A phenylalanine on a loop, followed by a pair of glycines, is the most distinctive residue of this site on a TfoX N-terminal domain-containing protein from the Terrabacteria group. The binder is a 123-residue nanobody. All structures and binding effects here are computed, not measured.

Target sequence: MELQALRQHLEEAAEQAAPGVPLSFRAMFGGLAAYAYGQVFASLSDVGLALKLPAQAQAALLEEAGAKRLQYDPGSPPSKQYVVVPEGFLARPEALAPWVKASLEHVAGLPPKARRR

Starting binder: QVQLVESGGGLVQAGGSLRLSCAASESISRLYRMGWFRQAPGPEREFVATIRLRTGSTYYRNSVKGRFTISRDNAKNTVYLQMNNMKPEDTAVYYCAADLSEGGDINPDDIYWGQGTQVTVSS

Folding the sequences together gives this model.
């Protein structure tokens, strides 16, 4: 799926999940990183849409067929924080929005990250 | 702290070639990955190519596959982008980038950026 389509689906689900919360996007190796509350909460790439989630939500999402831990190539360790959503959720805001909501709530509680200099 | 310096930009006719270089201030074998991004006027910076420095694995945005090649020279602490069969849509400022984070960790604010080099493809 194209990056612009992934971005549009994420924006639609985020508006349903948390209306009026501003999103921003930054270039990242392999695609885009999505921000809310000054925190990265999602990755958009040729691997799909991955959400940063707390451990219990990661486990719950991974039970869905087609969900997987974010992994850009077989030689990299899988992410301990990000789960790729099933492709079937992307065009269905009601299926995607609960997971986007969980991700946004998770990152809203994180402390600001100090930038490395 | 990693410093990155790009060189090799310039003006090229459509169908031509350029080679960009990115020299790192420390051994690139100590970095997780390096790569190239580009930014045309107005749009956001976009990913172009990456190389994982431990394995040599490469990954490209689809629009540059078969035309661009990323490579490295560990002895010179340098990563290269060979750009062949260039098109006007490749016109952008090209940025070298480096990351210490392992794959699957997403920390865009921890990416080290060069200052960029202008590439212009005339039609």
């Amino acid at each position: 799926m194209e990056l612009q389509a992934l971005r549009q689906h994420l924006e639609e689900a985020a508006e349903q999940a948390a209306p009026g919360v501003p999103l921003s996007f930054r270039a990242m190796f392999g695609g885009l990183a999505a921000y809310a509350y000054g925190q990265v909460f999602a990755s958009l790439s040729d691997v799909g849409l991955a959400l940063k989630l707390p451990a219990q939500a990661q486990a719950a999402l991974l039970e869905e067929a087609g969900a997987k831990r974010l992994q850009y190539d077989p030689g990299s360790p899988p992410s301990k924080q990000y789960v790729v959503v099933p492709e079937g959720f992307l065009a269905r805001p009601e299926a995607l929005a609960p997971w986007v909501k969980a991700s946004l709530e998770h990152v809203a509680g994180l402390p600001p990250k100090a930038r490395r200099r | 702290q990693v410093q990155l310096v790009e060189s090799g930009g310039g003006l090229v006719q459509a169908g031509g070639s350029l080679r960009l270089s990115c020299a790192a201030s420390e051994s690139i074998s100590r970095l997780y990955r390096m790569g190239w991004f580009r930014q045309a006027p107005g749009p956001e910076r976009e990913f172009v190519a990456t190389i994982r420095l431990r394995t040599g694995s490469t990954y490209y945005r689809n629009s540059v596959k078969g035309r661009f090649t990323i490579s490295r020279d560990n002895a010179k602490n340098t990563v290269y982008l060979q750009m062949n069969n260039m098109k006007p849509e490749d016109t952008a400022v090209y940025y070298c980038a480096a990351d210490l984070s392992e794959g699957g960790d997403i920390n865009p604010d921890d990416i080290y950026w060069g200052q960029g080099t202008q590439v212009t493809v005339s039609s």

Numbering is sequential along each chain, with no antibody scheme. At the start, the binder surrounds that phenylalanine, F29, with framework and CDR side chains. CDR2 reaches target D73, while CDR3 lies across the strands bearing target Y35, V40 and Y82. Each trial alters the reference, meaning the best design to that point, and is compared with it.

Does R52H/D99Q give the binder better predicted affinity than the reference has? No, predicted affinity is poorer. In the reference, binder R52 forms a salt bridge with target D73 and rests against S76, while binder D99 lies against target F29. The variant cannot be placed reliably, so its contacts are unknown, and either substitution could be responsible. Neither is kept.

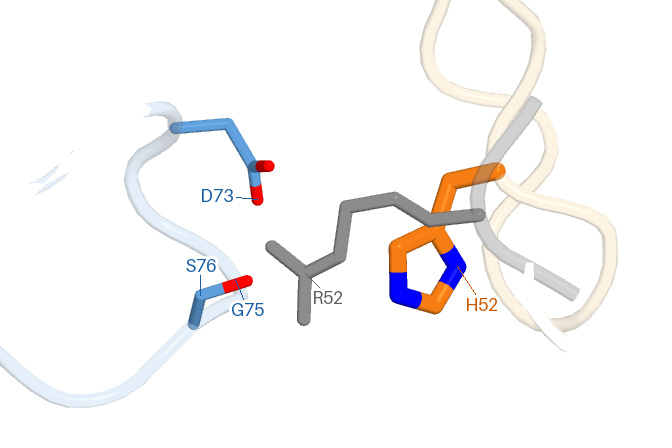
R52H beside target D73, G75 and S76, with the old side chain in gray, the new one in orange and target residues in blue. Dashes in these pictures mark polar contacts in a single prediction; only those that persist from model to model count as bonds in the text.

Is R33M/G35F predicted to bind worse than the reference? Yes, far worse. Binder R33 originally presses against target F29, which binder G35 only grazes. No dependable pose emerges for the variant. A ring in place of glycine may crowd the space F29 occupies, though losing the arginine could matter as much.

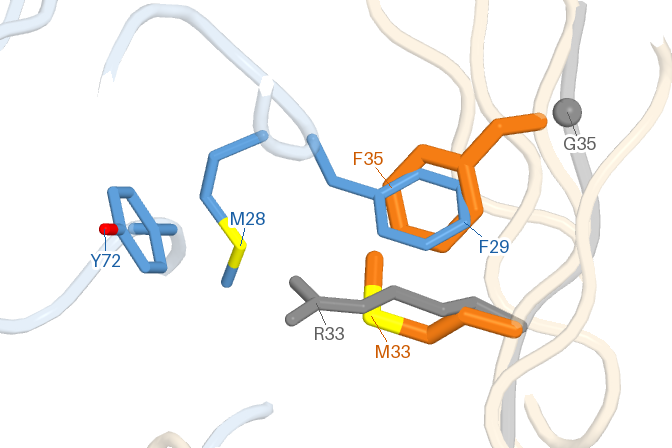
R33M/G35F laid onto the earlier pose, near target M28, F29 and Y72.

True or false: N107Y/D109F strengthens modelled binding? False; modelled binding gets much weaker. In the reference, binder N107 hydrogen-bonds to target K113, and binder D109 pairs with target R26 and R115. The variant's placement is uncertain, but aromatic rings plausibly make poor replacements for small polar and acidic groups facing this positive patch.

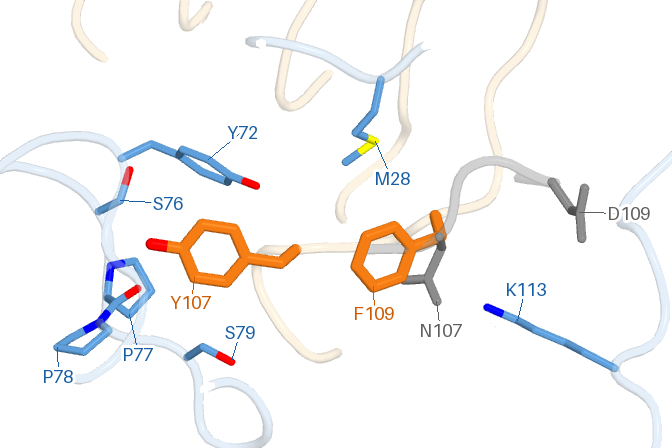
N107Y/D109F laid onto the earlier pose, with target residues including Y72, S79 and K113.

Is G104L/D110H predicted to be affinity-enhancing, affinity-reducing or neutral? Neutral, so the reference stands. Binder G104's backbone hydrogen bond to target S79 goes, as does binder D110's faint contact with target A114 and R116. Neither new residue engages the target consistently. Elsewhere, binder R52 loses its salt bridge, while binder E44, Y59 and R61 meet target L32, D73 and L3, respectively. The gains and losses may cancel.

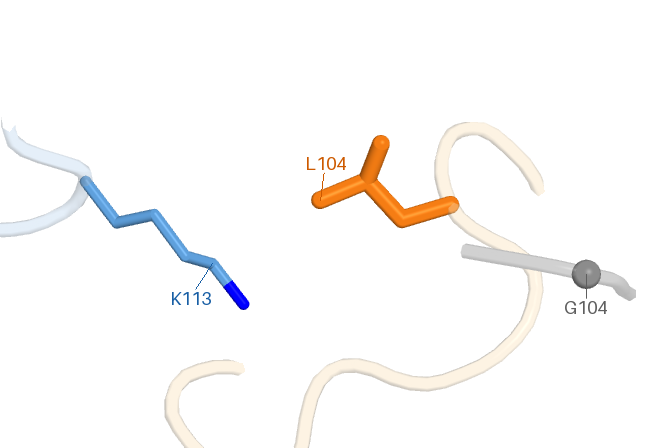
G104L near target K113, with the old binder laid onto the new pose.

Is P108G/D110Y expected to increase affinity? No; a large decrease is expected. Binder P108 nestles against target A33, Y35 and V40 in the reference, whereas binder D110 is peripheral. Glycine removes proline's nonpolar ring and frees the backbone, which could unsettle CDR3. With no trustworthy pose and the tyrosine arriving alongside, that remains an inference.

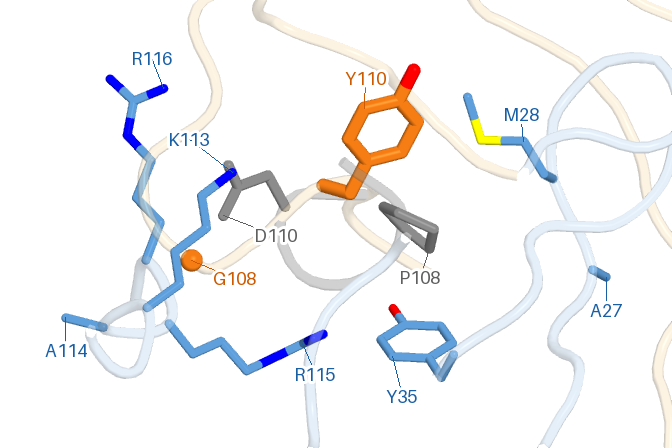
P108G/D110Y laid onto the earlier pose, near target M28, Y35 and K113 through R116.

How does R33K/D105N compare with the reference in predicted affinity? It falls far short. Both substitutions look mild, but lysine lacks the flat guanidinium group of binder R33, which may matter beside target F29. Binder D105 only brushes target Q81, yet asparagine removes its charge. The modelled complex is too uncertain to show what replaces either contact.

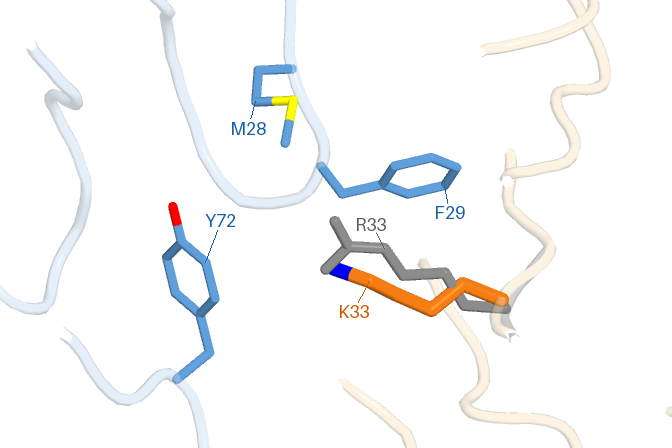
R33K laid onto the earlier pose, beside target M28, F29 and Y72.

Does R52S improve on the reference's predicted affinity? No, predicted affinity is far poorer. This time the loss belongs to a single substitution. Although the variant has no reliable pose, serine is probably too short to cover target D73 and S76 as binder R52 does. The starting design remains the reference.

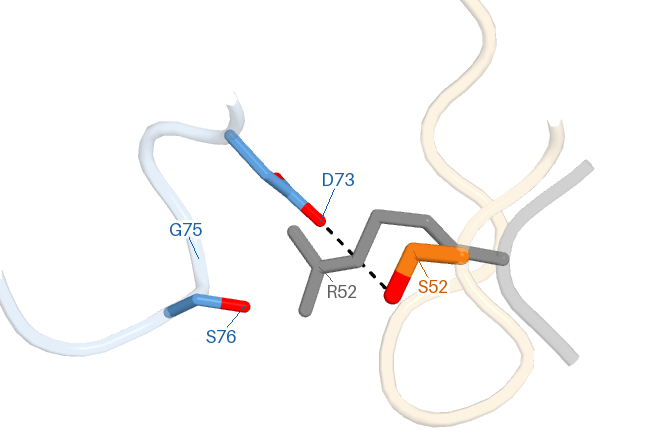
R52S with target D73, G75 and S76.

Is I111Y worse at binding than the reference in the prediction? No, it is predicted to be better. Binder I111 simply leans on target F29. Tyrosine keeps that contact, extends to target M28 and hydrogen-bonds to the F29 backbone. Binder R52 also gains contact with target G75, while binder A97 loses touch with F29. A ring tipped with a hydroxyl seems well suited to a loop offering both greasy side chains and accessible backbone. I111Y is carried forward.

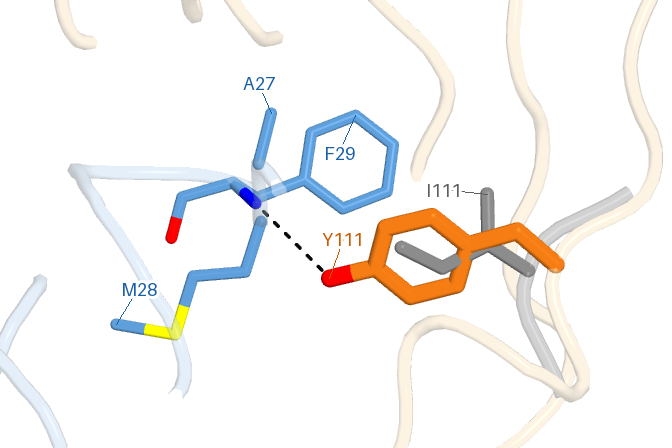
I111Y beside target A27, M28 and F29.

True or false: R52Y strengthens predicted binding? True, and by a large margin. Binder R52's salt bridge to target D73 disappears, together with its G75 contact and S76 hydrogen bond, and the tyrosine lies against D73 instead. Binder T55 and S57 now hydrogen-bond to that aspartate, while binder Y59 leaves target G30 and bonds to the backbone of target Y72.

A positive charge is evidently not required here. Given the poor results with serine and, in a pair, histidine, a large side chain may be what counts, with tyrosine also letting its neighbours settle around D73. R52Y joins the reference.

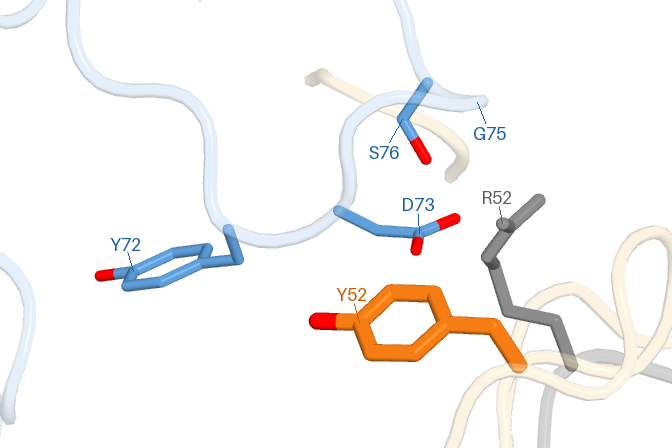
R52Y among target Y72, D73, G75 and S76.

Does the prediction class Y32K/I106V as affinity-enhancing, affinity-reducing or neutral? Affinity-enhancing, and both substitutions are kept. Binder Y32 hydrogen-bonds to target S76, which the lysine hardly reaches. At binder position 106, valine retains target V40 and Y82 but trades Y72 for S43. Binder D105 gives up a salt bridge with target K52 to lie against S79 and Y82, hydrogen-bonding to S79, and binder E102 leaves target P77. A reseated CDR3 may explain the gain, but neither substitution can claim it alone.

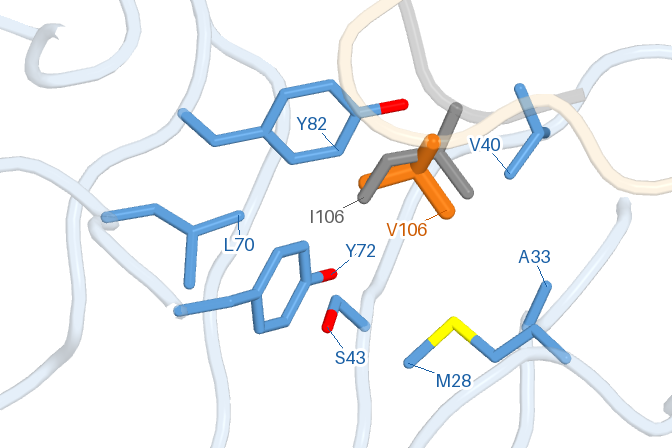
I106V with target residues including V40, S43, Y72 and Y82.

Is M34V expected to raise the binder's affinity? No; essentially no change is expected. Methionine and valine alike make only glancing contact with target F29, so this binder position probably contributes little directly. The reference keeps M34.

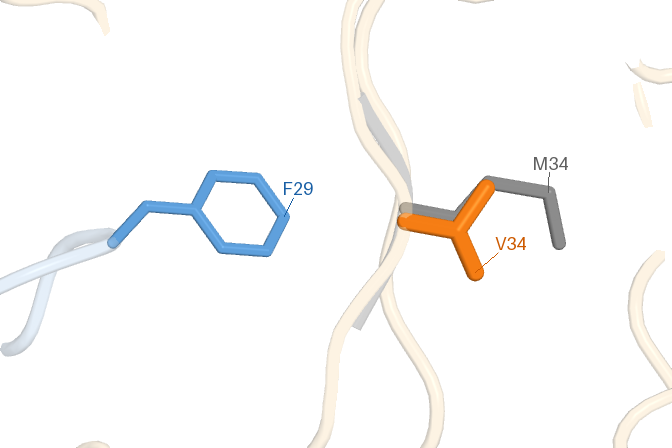
M34V near target F29.

Where does Y59L stand against the reference in computed affinity? It falls short. Binder Y59 lies against target D73 and hydrogen-bonds to both D73 and the Y72 backbone. Leucine merely skims target G30 and D46. Its side chain cannot form hydrogen bonds, which probably makes it a poor partner for this polar stretch.

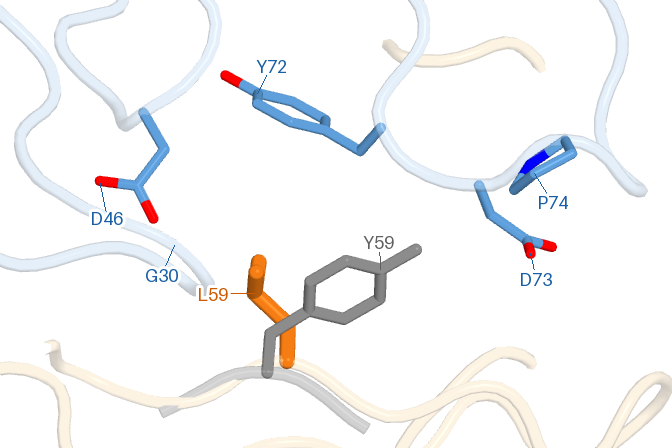
Y59L with target G30, D46, Y72, D73 and P74.

Does S57R give better modelled affinity than the reference has? No, modelled affinity is much poorer. Binder S57's hydrogen bond to target D73 becomes a salt bridge, and the arginine also touches target P74. However, binder Y59 loses its hold on target Y72 and D73, shifting to G30 and D46, while binder V106 picks up Y72. The long side chain seems to disrupt a network worth more than the new charge pair.

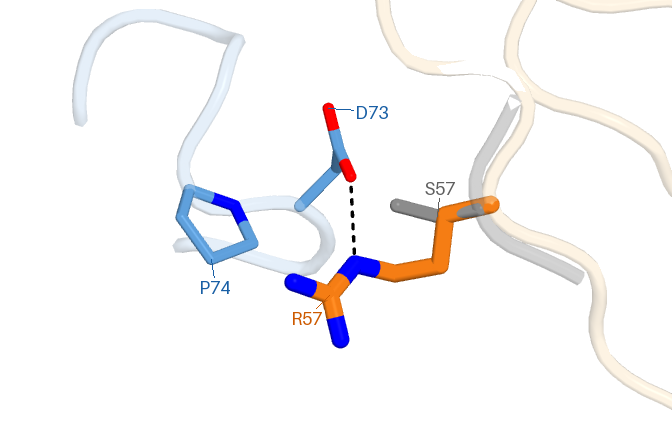
S57R beside target D73 and P74.

Is T55N/D109L a worse binder than the reference, as modelled? Yes, much worse. Binder T55 hydrogen-bonds to target D73, whereas asparagine just grazes G75. Leucine at binder position 109 still touches target R26 and Y35, but without the aspartate's salt bridge and hydrogen bond. Binder Y59 again loses its bonds to target Y72 and D73. New contacts, including a hydrogen bond from binder N107 to target Y35, apparently cannot compensate. Either substitution could account for the drop.

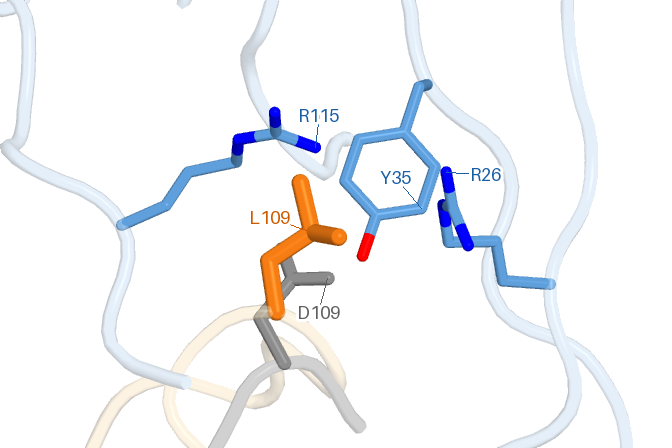
D109L with target R26, Y35 and R115.

True or false: R33F/A98V strengthens computed binding? False; computed binding weakens sharply. Phenylalanine at binder position 33 sits against target F29 as arginine does, and position 98 stays at the margin of that ring, so the local contacts do not explain the result. Further away, binder D105 loses target S79 and Y82, which may contribute, although binder Y52 gains target S76 and binder V106 gains target M28.

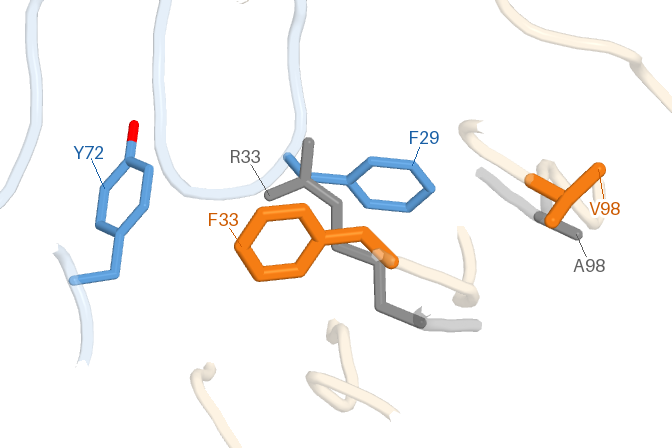
R33F/A98V near target F29 and Y72.

How does the predicted affinity of T50M/R54S compare with that of the reference? It matches closely. Methionine at binder position 50 contacts target F29 just as threonine does. Binder R54 scarcely reaches target G75, and serine makes no lasting contact, so there seems little to lose. Neither substitution is adopted.

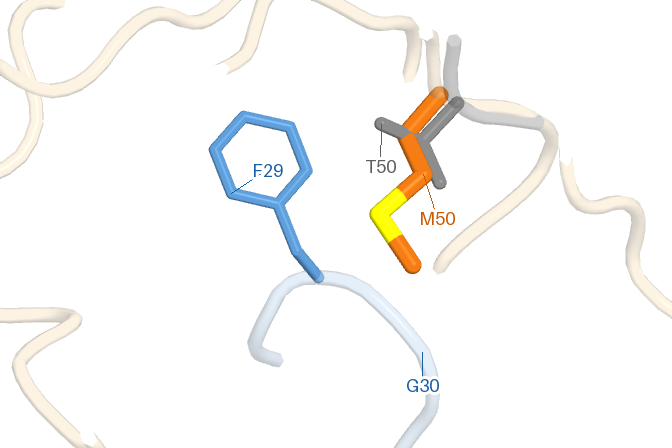
T50M beside target F29 and G30.

The best design overall is Y32K/R52Y/I106V/I111Y. It is predicted to bind far better than the starting nanobody, and its interface is modelled with confidence.

Final binder: QVQLVESGGGLVQAGGSLRLSCAASESISRLKRMGWFRQAPGPEREFVATIYLRTGSTYYRNSVKGRFTISRDNAKNTVYLQMNNMKPEDTAVYYCAADLSEGGDVNPDDYYWGQGTQVTVSS

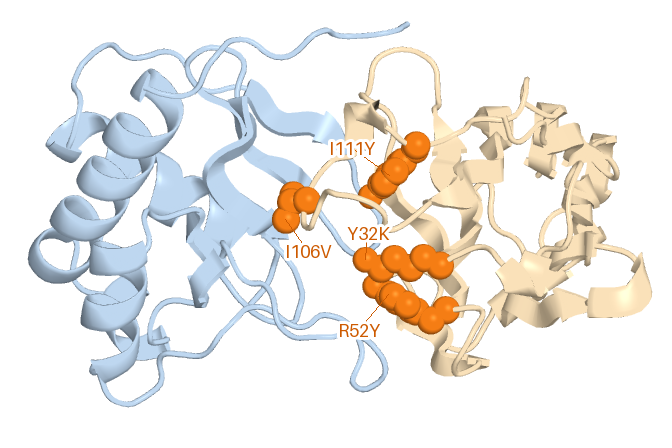
The whole final complex, with the target in pale blue, the binder in pale orange and the side chains of Y32K/R52Y/I106V/I111Y as orange spheres.

The predictions favor a binder that encloses target F29, here with binder R33, F37, F47, T50, A97, D99 and Y111. Position 111 benefits from an aromatic side chain that can also bond to the target backbone, and position 50 appears to tolerate methionine. Arginine is the safer choice at 33: every replacement fares far worse, although each comes with another substitution.

Around target D73, they favor tyrosine at binder position 52 and neutral hydrogen-bond donors at T55, S57 and Y59. Avoid serine at 52, leucine at 59 and arginine at 57, however attractive its salt bridge looks.

Along the target's strands, the favored CDR3 has compact nonpolar side chains at V106 and P108, with binder D105 against target S79 and Y82, and acidic binder D109 facing target R26 and Y35. The evidence here comes from paired substitutions, but it argues against glycine at 108 and against replacing the charge at 109 with a hydrophobic side chain.